Tuning a nanobody against a bdelloid glutaredoxin domain protein

The starting design is a nanobody modelled against a glutaredoxin domain-containing protein from Bdelloidea. All structures and binding effects described here are computed predictions, not laboratory measurements.

Target sequence: MSSSGSGDKASGNSIKDEINQLIKDHKVMVFSKTSLIFFLLYKGPYCTKAKKILGKYKIKDYKVIELDKMKNGDDYQDELGRITDADTVPRVFIDGECIGGGDDTERLEKQGELEKKLKKVNALEE

Starting nanobody: QVQLVESGGGSVQAGGSLRLSCAASGVTSLIYAMGWFRQAPGKQREFVAAISWSSGSTYYADSVKGRFTITRDNAKNTMYLQMDSLKPEDTAVYYCNAVLVYPNGDWKDYWGQGTQVTVSS

The predicted pose of the binder on its target:
């Protein structure tokens, strides 16, 4: 009843603007999901290939958003599909650049390019 | 384009049975798991049952254990929910959910449109 008369911190921002700000604000930004039926069947969180690989590094300024835990997460996923040409999870961004999903992250890791990329943008702790 | 179509809903008296189906079409990737959720008017959507596509392992909400049975037919990309000993509190729209994994390791889940189940006393 009473929420319409007070200012909202996110009032006036589009989902596109919010996504772009998140990508800009974090050296490593991951948009992911947790599947409830997967969690219940396999008695544990679904950990995407990208999160496993990135988790090997001590990354400063690393943010993960689980879209299925958000009220408007489907809208975020749709917008990510428009920004990046894929509406699947995960979507991984390093210093504002989308590197893709799980296989893309793994490819960069196996080539030694993932660590180089993280170092180049000062994303690793010493 | 992936579509999930539920069927088999309807009206039944308490103590009766219904069998729901969910057929997945347009699938070009691997179905990893499927499950059933339900939503009664004015309530939050709640989990009912799930099945692993490869192993057939199942998980049930406590409120339906012993009364509901989830199965799948991998060849038809279809899962089923046999609902026995139905109660008025089982009245809800039942939704199919599927988790698909693509060759690059990325995934997306999909929802059906829902099928109404009504259990009268």
């Amino acid at each position: 009843m009473s929420s319409s008369g007070s200012g909202d911190k996110a009032s006036g921002n589009s989902i596109k603007d919010e996504i772009n700000q998140l990508i800009k604000d974090h050296k490593v930004m991951v948009f992911s999901k947790t599947s409830l039926i997967f969690f219940l069947l396999y008695k544990g969180p679904y950990c995407t290939k990208a999160k496993k690989i990135l988790g090997k590094y001590k990354i400063k300024d690393y943010k993960v958003i689980e879209l299925d835990k958000m009220k408007n997460g489907d809208d975020y996923q749709d917008e990510l599909g428009r920004i990046t040409d894929a509406d699947t999870v995960p979507r991984v961004f390093i210093d504002g650049e989308c590197i893709g999903g799980g296989d893309d992250t793994e490819r960069l890791e196996k080539q030694g390019e993932l660590e180089k990329k993280l170092k180049k943008v000062n994303a690793l702790e010493e | 384009q992936v579509q999930l179509v539920e069927s088999g809903g309807g009206s039944v008296q308490a103590g009766g049975s219904l069998r729901l189906s969910c057929a997945a079409s347009g699938v070009t990737s691997l179905i990893y798991a499927m499950g059933w959720f339900r939503q009664a008017p004015g309530k939050q959507r709640e989990f009912v049952a799930a099945i692993s596509w490869s192993s057939g392992s199942t998980y049930y909400a406590d409120s339906v254990k012993g009364r509901f049975t989830i199965t799948r037919d991998n060849a038809k990309n279809t899962m089923y929910l046999q609902m026995d000993s139905l109660k008025p509190e089982d009245t809800a729209v039942y939704y199919c959910n599927a988790v698909l994994v693509y060759p690059n390791g990325d995934w997306k889940d999909y929802w059906g449109q829902g099928t109404q189940v009504t259990v009268s006393s």

Numbering runs sequentially along each chain rather than following an antibody scheme. The nanobody's framework residues F37 and F47, with Y32 and A33 in CDR1, A50 and Y59 in CDR2 and V99 in CDR3, cover a hydrophobic target helix bearing L36, I37, F38, L40 and L41. Further along CDR3, W107 lies against the target's K33, S35, Y46 and V89, while D106, K108 and D109 form salt bridges with the target's R91, D87 and K33 respectively. Each design mutates the best one so far, called the incumbent, and is compared with it.

What does G35T/A50F/D106P, touching every CDR, do? It is predicted to diminish binding sharply, and no reliable pose emerges. Phenylalanine may crowd the target's I37 and L41, where the binder's A50 sits. Proline also lacks the carboxylate with which D106 engages the target's R91 and G102 backbone.

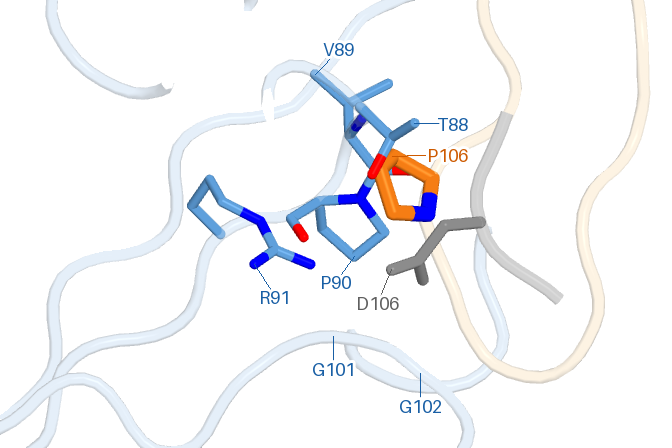
D106P, laid onto the earlier design's pose near the target's V89, R91 and G102, with the old side chain gray, the new one orange and target residues blue. Only one of the repeated predictions is pictured each time, with dashes for its possible hydrogen bonds; some don't hold up in repeat predictions, and the text doesn't count them.

How does V99W/P103S/K108H, all in CDR3, fare? Predicted binding is reduced, and the nanobody's placement becomes uncertain. Tryptophan may be too large for V99's spot on the target's I37, and mostly neutral histidine is a poor substitute in K108's salt bridge with the target's D87.

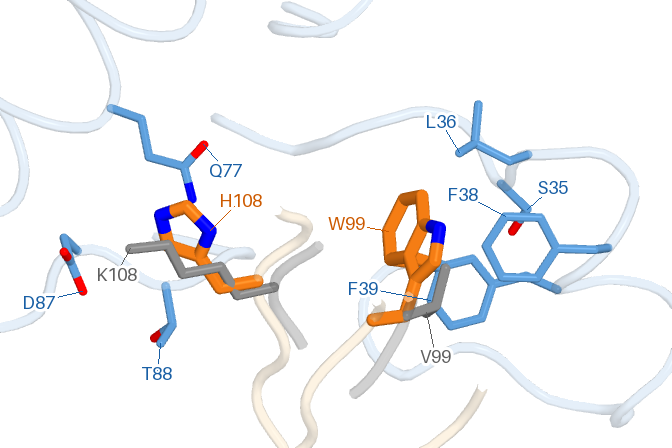
K108H and V99W near the target's S35, F38, Q77 and D87.

What about S52N/S55G in CDR2 with W107I in CDR3? The predicted effect is negative, with no dependable pose. The binder's S52 hydrogen-bonds to the target's Y42, and S55 has no lasting contact. W107I is the likeliest cause, since isoleucine cannot cover the surface that the broad indole ring does.

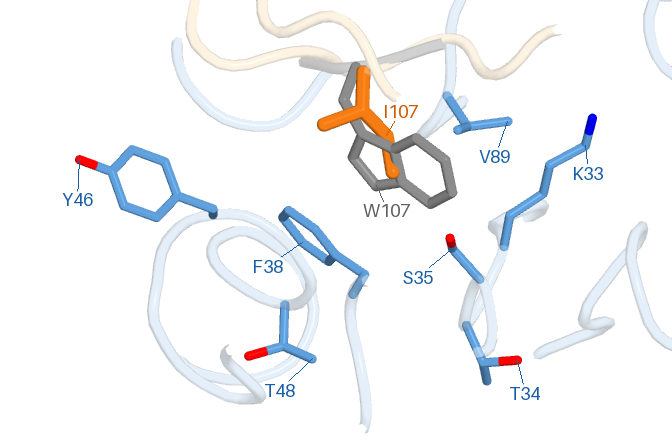
W107I among the target's K33, S35, Y46 and V89.

Does Y32F/D106R change matters? It is predicted to be harmful, leaving the binding mode unresolved. Phenylalanine keeps the ring that Y32 rests on the target's F38, so suspicion falls on arginine, which would face the target's R91 with a like charge.

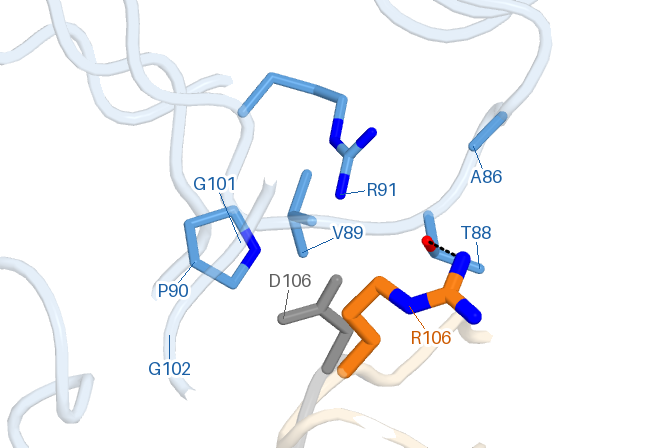
D106R beside the target's V89, R91 and G102.

And Y32R/S52G/T58D, in CDR1 and CDR2? Predicted binding is essentially unchanged, so the incumbent stays. R32 still leans on the target's F38, and D58 only grazes the target's L41, as threonine did. G52 forfeits the hydrogen bond to the target's Y42, perhaps offset by new packing from the binder's A33 and V101 on F38, and from D106 on the target's P90.

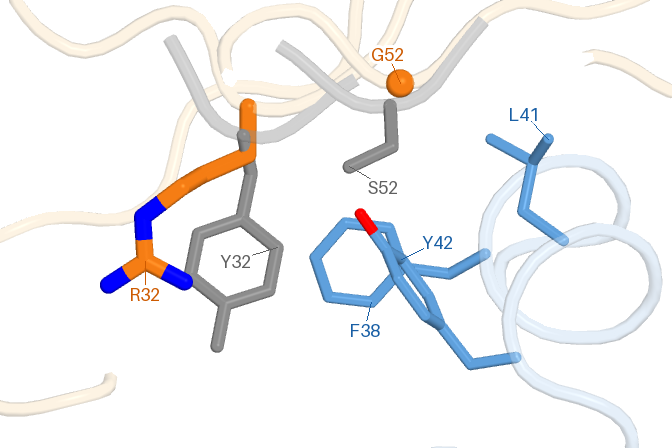
Y32R and S52G near the target's F38, L41 and Y42.

What follows from I51P/Y59F in CDR2 with D109E in CDR3? The modelled interface deteriorates badly, and no trustworthy pose remains. Y59F keeps the ring that meets the target's L40, and D109E keeps the charge that pairs with the target's K33. I51 hardly reaches the target, so contacts explain little, though proline could distort its strand.

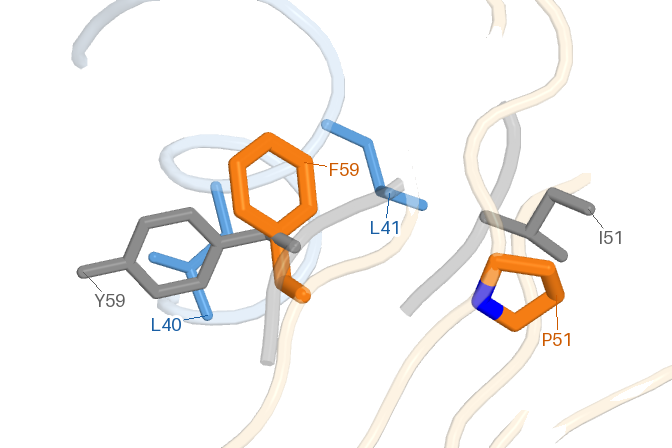
Y59F and I51P by the target's L40 and L41.

How does I51V/T58G/D106F compare? Predicted binding is greatly reduced, with no convincing placement. The binder's I51 and T58 merely brush the target's L41, whereas phenylalanine removes D106's salt bridge and hydrogen bond. Losing this aspartate again accompanies a setback, although never as a lone mutation.

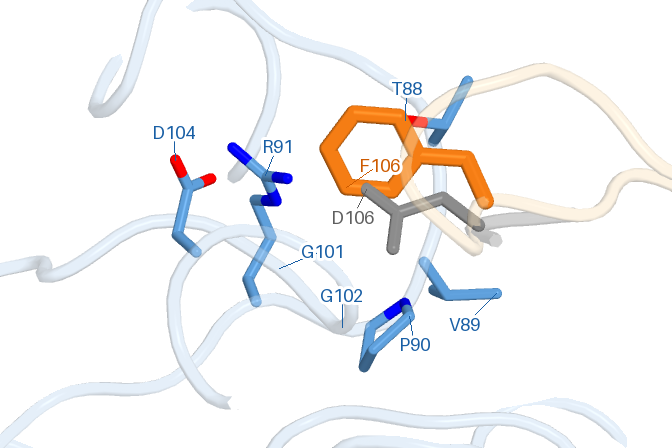
D106F near the target's V89, R91 and G102.

What happens with A50V/Y59I in CDR2 and G105S in CDR3? The modelled interface improves, and this design becomes the incumbent. V50 offers more hydrophobic surface to the target's I37 and L41, I59 packs against both L40 and L41, and S105 adds a hydrogen bond to the target's D103. Together these apparently outweigh the binder's S52 and W107 losing touch with the target's Y42 and Y46 respectively.

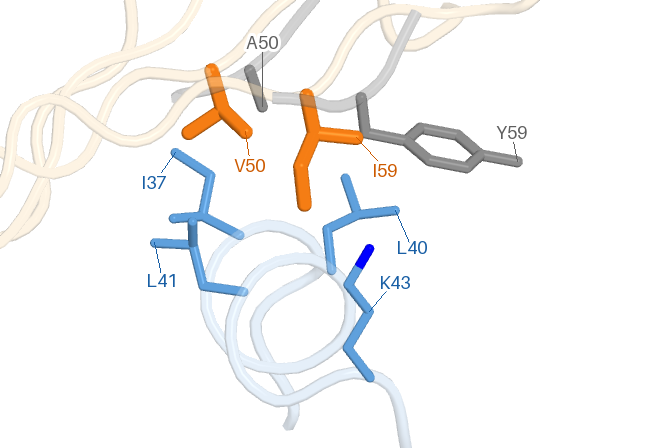
A50V and Y59I against the target's I37, L40 and L41.

From there, what does S105G/W107I in CDR3 do? It is predicted to be very harmful, and the pose is no longer credible. Glycine gives up serine's bond to the target's D103, but the starting design docks with glycine here. That points more toward losing W107, which spans the target's K33, S35, F38 and V89.

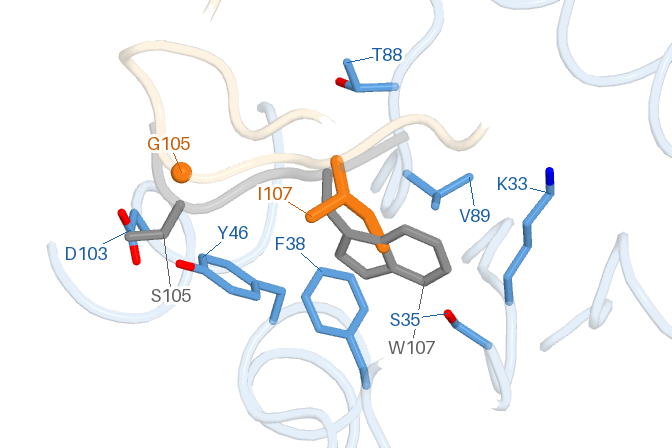
W107I and S105G near the target's F38, V89 and D103.

What is the effect of Y32Q/S52T? Predicted binding is reduced. T52 meets the target's L41 just as serine does, but Q32 has no steady contact where tyrosine covers the target's F38 and L41. The binder's D106 also lets go of the target's T88. Lost packing at position 32 is a plausible cause, since arginine, which kept contact with F38, appeared tolerated earlier.

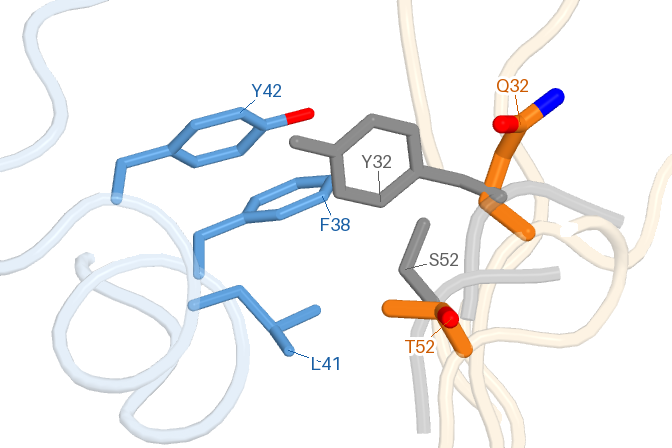
Y32Q and S52T beside the target's F38, L41 and Y42.

How does CDR3 take V99P/Y102G/K108E? The predicted effect is strongly negative, and the nanobody cannot be placed reliably. Proline may bend the backbone where V99 meets the target's I37 and F38, glycine removes Y102's ring from the target's T88, and glutamate ends K108's pairing with the target's D87. Their shares cannot be separated.

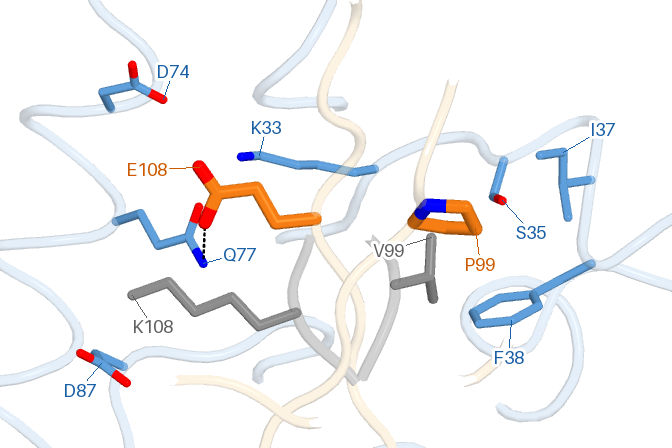
K108E and V99P near the target's I37, F38 and D87.

What comes of S52N/P103G/K108R? This combination is predicted to boost binding and takes over as incumbent. Arginine's wide, charged tip bridges the target's D78 as well as D87 and lies against T88. N52 stays on the target's L41, so it seems an unlikely cause of the earlier setback alongside W107I.

The binder's G103 makes little contact but may let the loop resettle. N104 gains a backbone hydrogen bond to the target's D103 and S105 reaches the target's K49, while D106 leaves the target's T88 and V89. In CDR1, Y32 now touches the target's Y42.

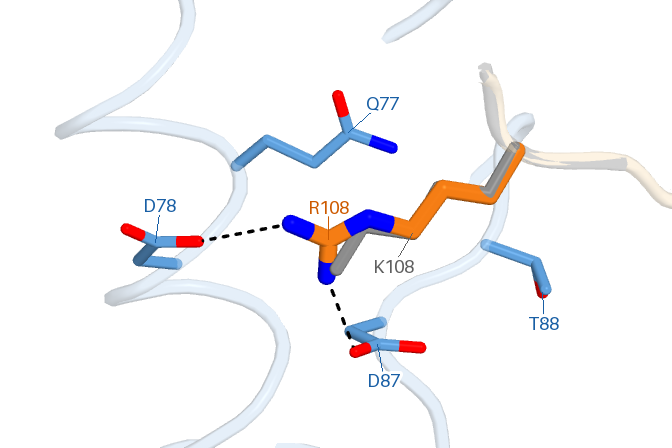
K108R with the target's D78, D87 and T88.

Where does S105H/R108D, both in CDR3, lead? Predicted binding is improved, so both mutations are carried forward. H105 keeps a backbone hydrogen bond to the target's D103, packs against K49, G102, D103 and E106, and hydrogen-bonds to E106. The binder's D106 gains a bond to the target's D103 backbone.

D108 abandons the target's D78 and D87 for a salt bridge with K33 and a hydrogen bond to Q77. Position 108 thus appears to accept either charge when a partner is within reach, so charge reversal alone may not explain the setback involving K108E.

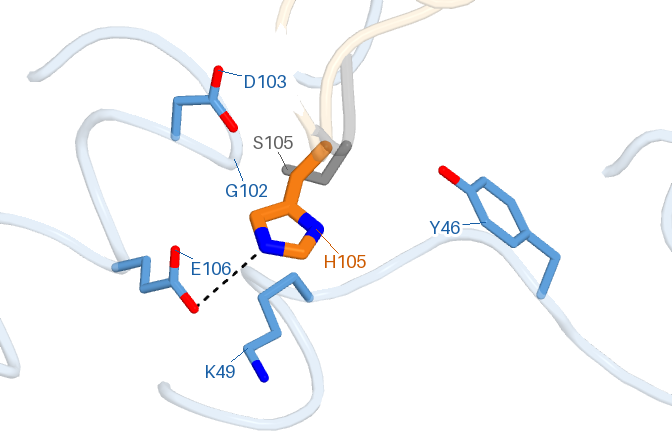
S105H among the target's K49, G102, D103 and E106.

What about V50R/I59R in CDR2 with V99F in CDR3? Predicted binding falls steeply, and no stable arrangement is found. The arginines replace nonpolar residues against the target's I37 and L41, probably burying charge without a partner. Phenylalanine may also overfill V99's space by the target's I37 and F38.

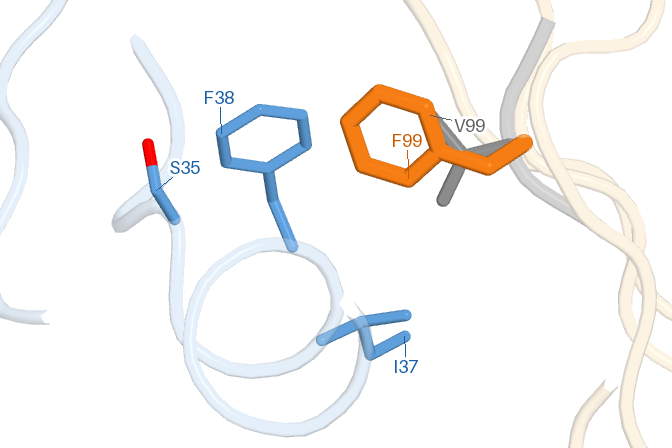
V99F near the target's S35, I37 and F38.

How does N97H/G103I in CDR3 turn out? The modelled interface deteriorates severely, leaving the pose in doubt. Histidine is bulkier than N97, which abuts the target's I37. The binder's G103 scarcely contacts the target, so any harm from isoleucine may come through loop shape.

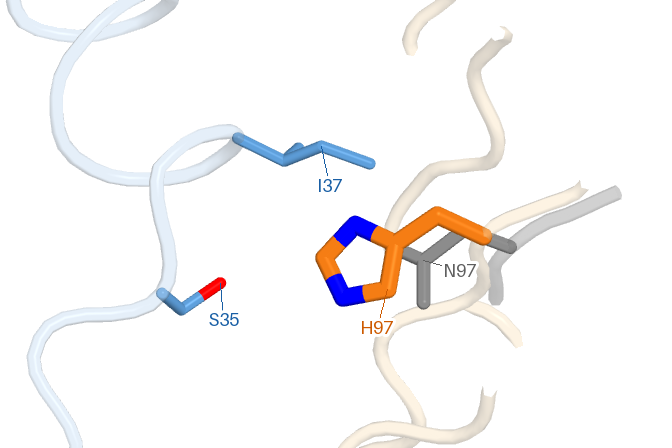
N97H next to the target's S35 and I37.

What does H105G/W107I do to this incumbent? It is predicted to diminish binding greatly, with no reliable docking. Glycine removes the ring that reaches the target's K49 and E106, while isoleucine shrinks a side chain that spreads from the target's K33 and F38 to Y46, C47 and V89. Both losses probably matter.

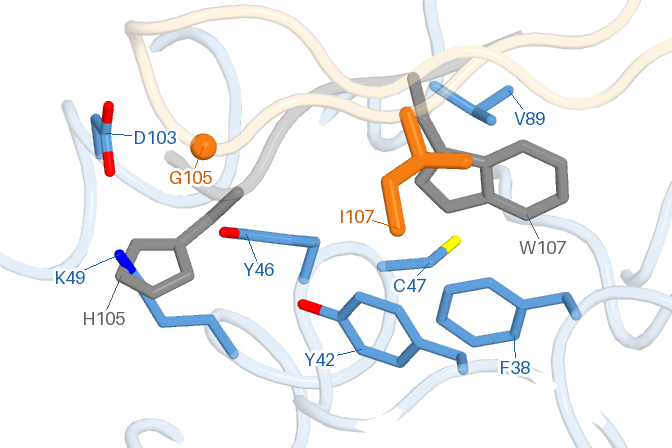
W107I and H105G near the target's F38, Y46, K49, V89 and D103.

The best design overall carries A50V/S52N/Y59I/P103G/G105H/K108D. Its predicted binding is far better than that of the starting design, although confidence in the modelled interface is only moderate.

Its sequence is: QVQLVESGGGSVQAGGSLRLSCAASGVTSLIYAMGWFRQAPGKQREFVAVINWSSGSTIYADSVKGRFTITRDNAKNTMYLQMDSLKPEDTAVYYCNAVLVYGNHDWDDYWGQGTQVTVSS

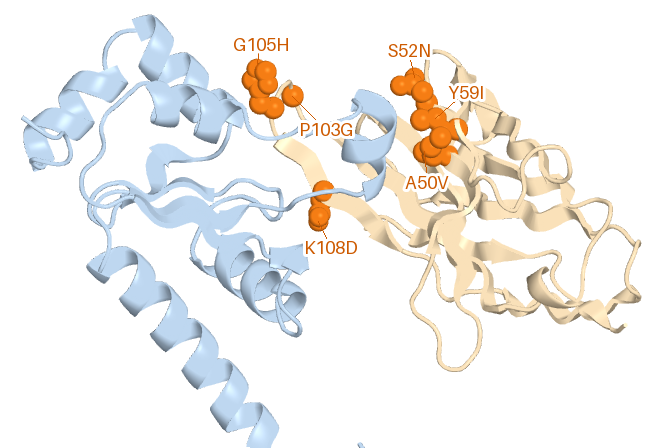
The whole final complex, with the target pale blue, the binder pale orange and side chains that differ from the start as orange spheres.

What does this target want from a binder? Since mutations always come in groups, each preference is an inference. Over the target's helix from L36 to Y42, the predictions favor compact hydrophobic side chains at binder positions 50, 59 and 99, flanked by the binder's F37 and F47. Position 32 needs a side chain that holds contact with the target's F38, as tyrosine does, while position 52 seems permissive.

In CDR3, the predictions favor tryptophan at 107, with its broad packing and backbone hydrogen bond to the target's V89, and aspartate at 106, which bonds to the target's G102 and D103 backbone despite the like charge nearby. They also favor histidine at 105 to reach the target's E106, and aspartates at 108 and 109 facing the target's K33. The changes to avoid are shrinking W107, replacing D106, putting aromatic bulk at 50 or 99, placing arginine at 50 and 59, and introducing proline at 51 or 99, all of which appear only in designs with reduced predicted binding.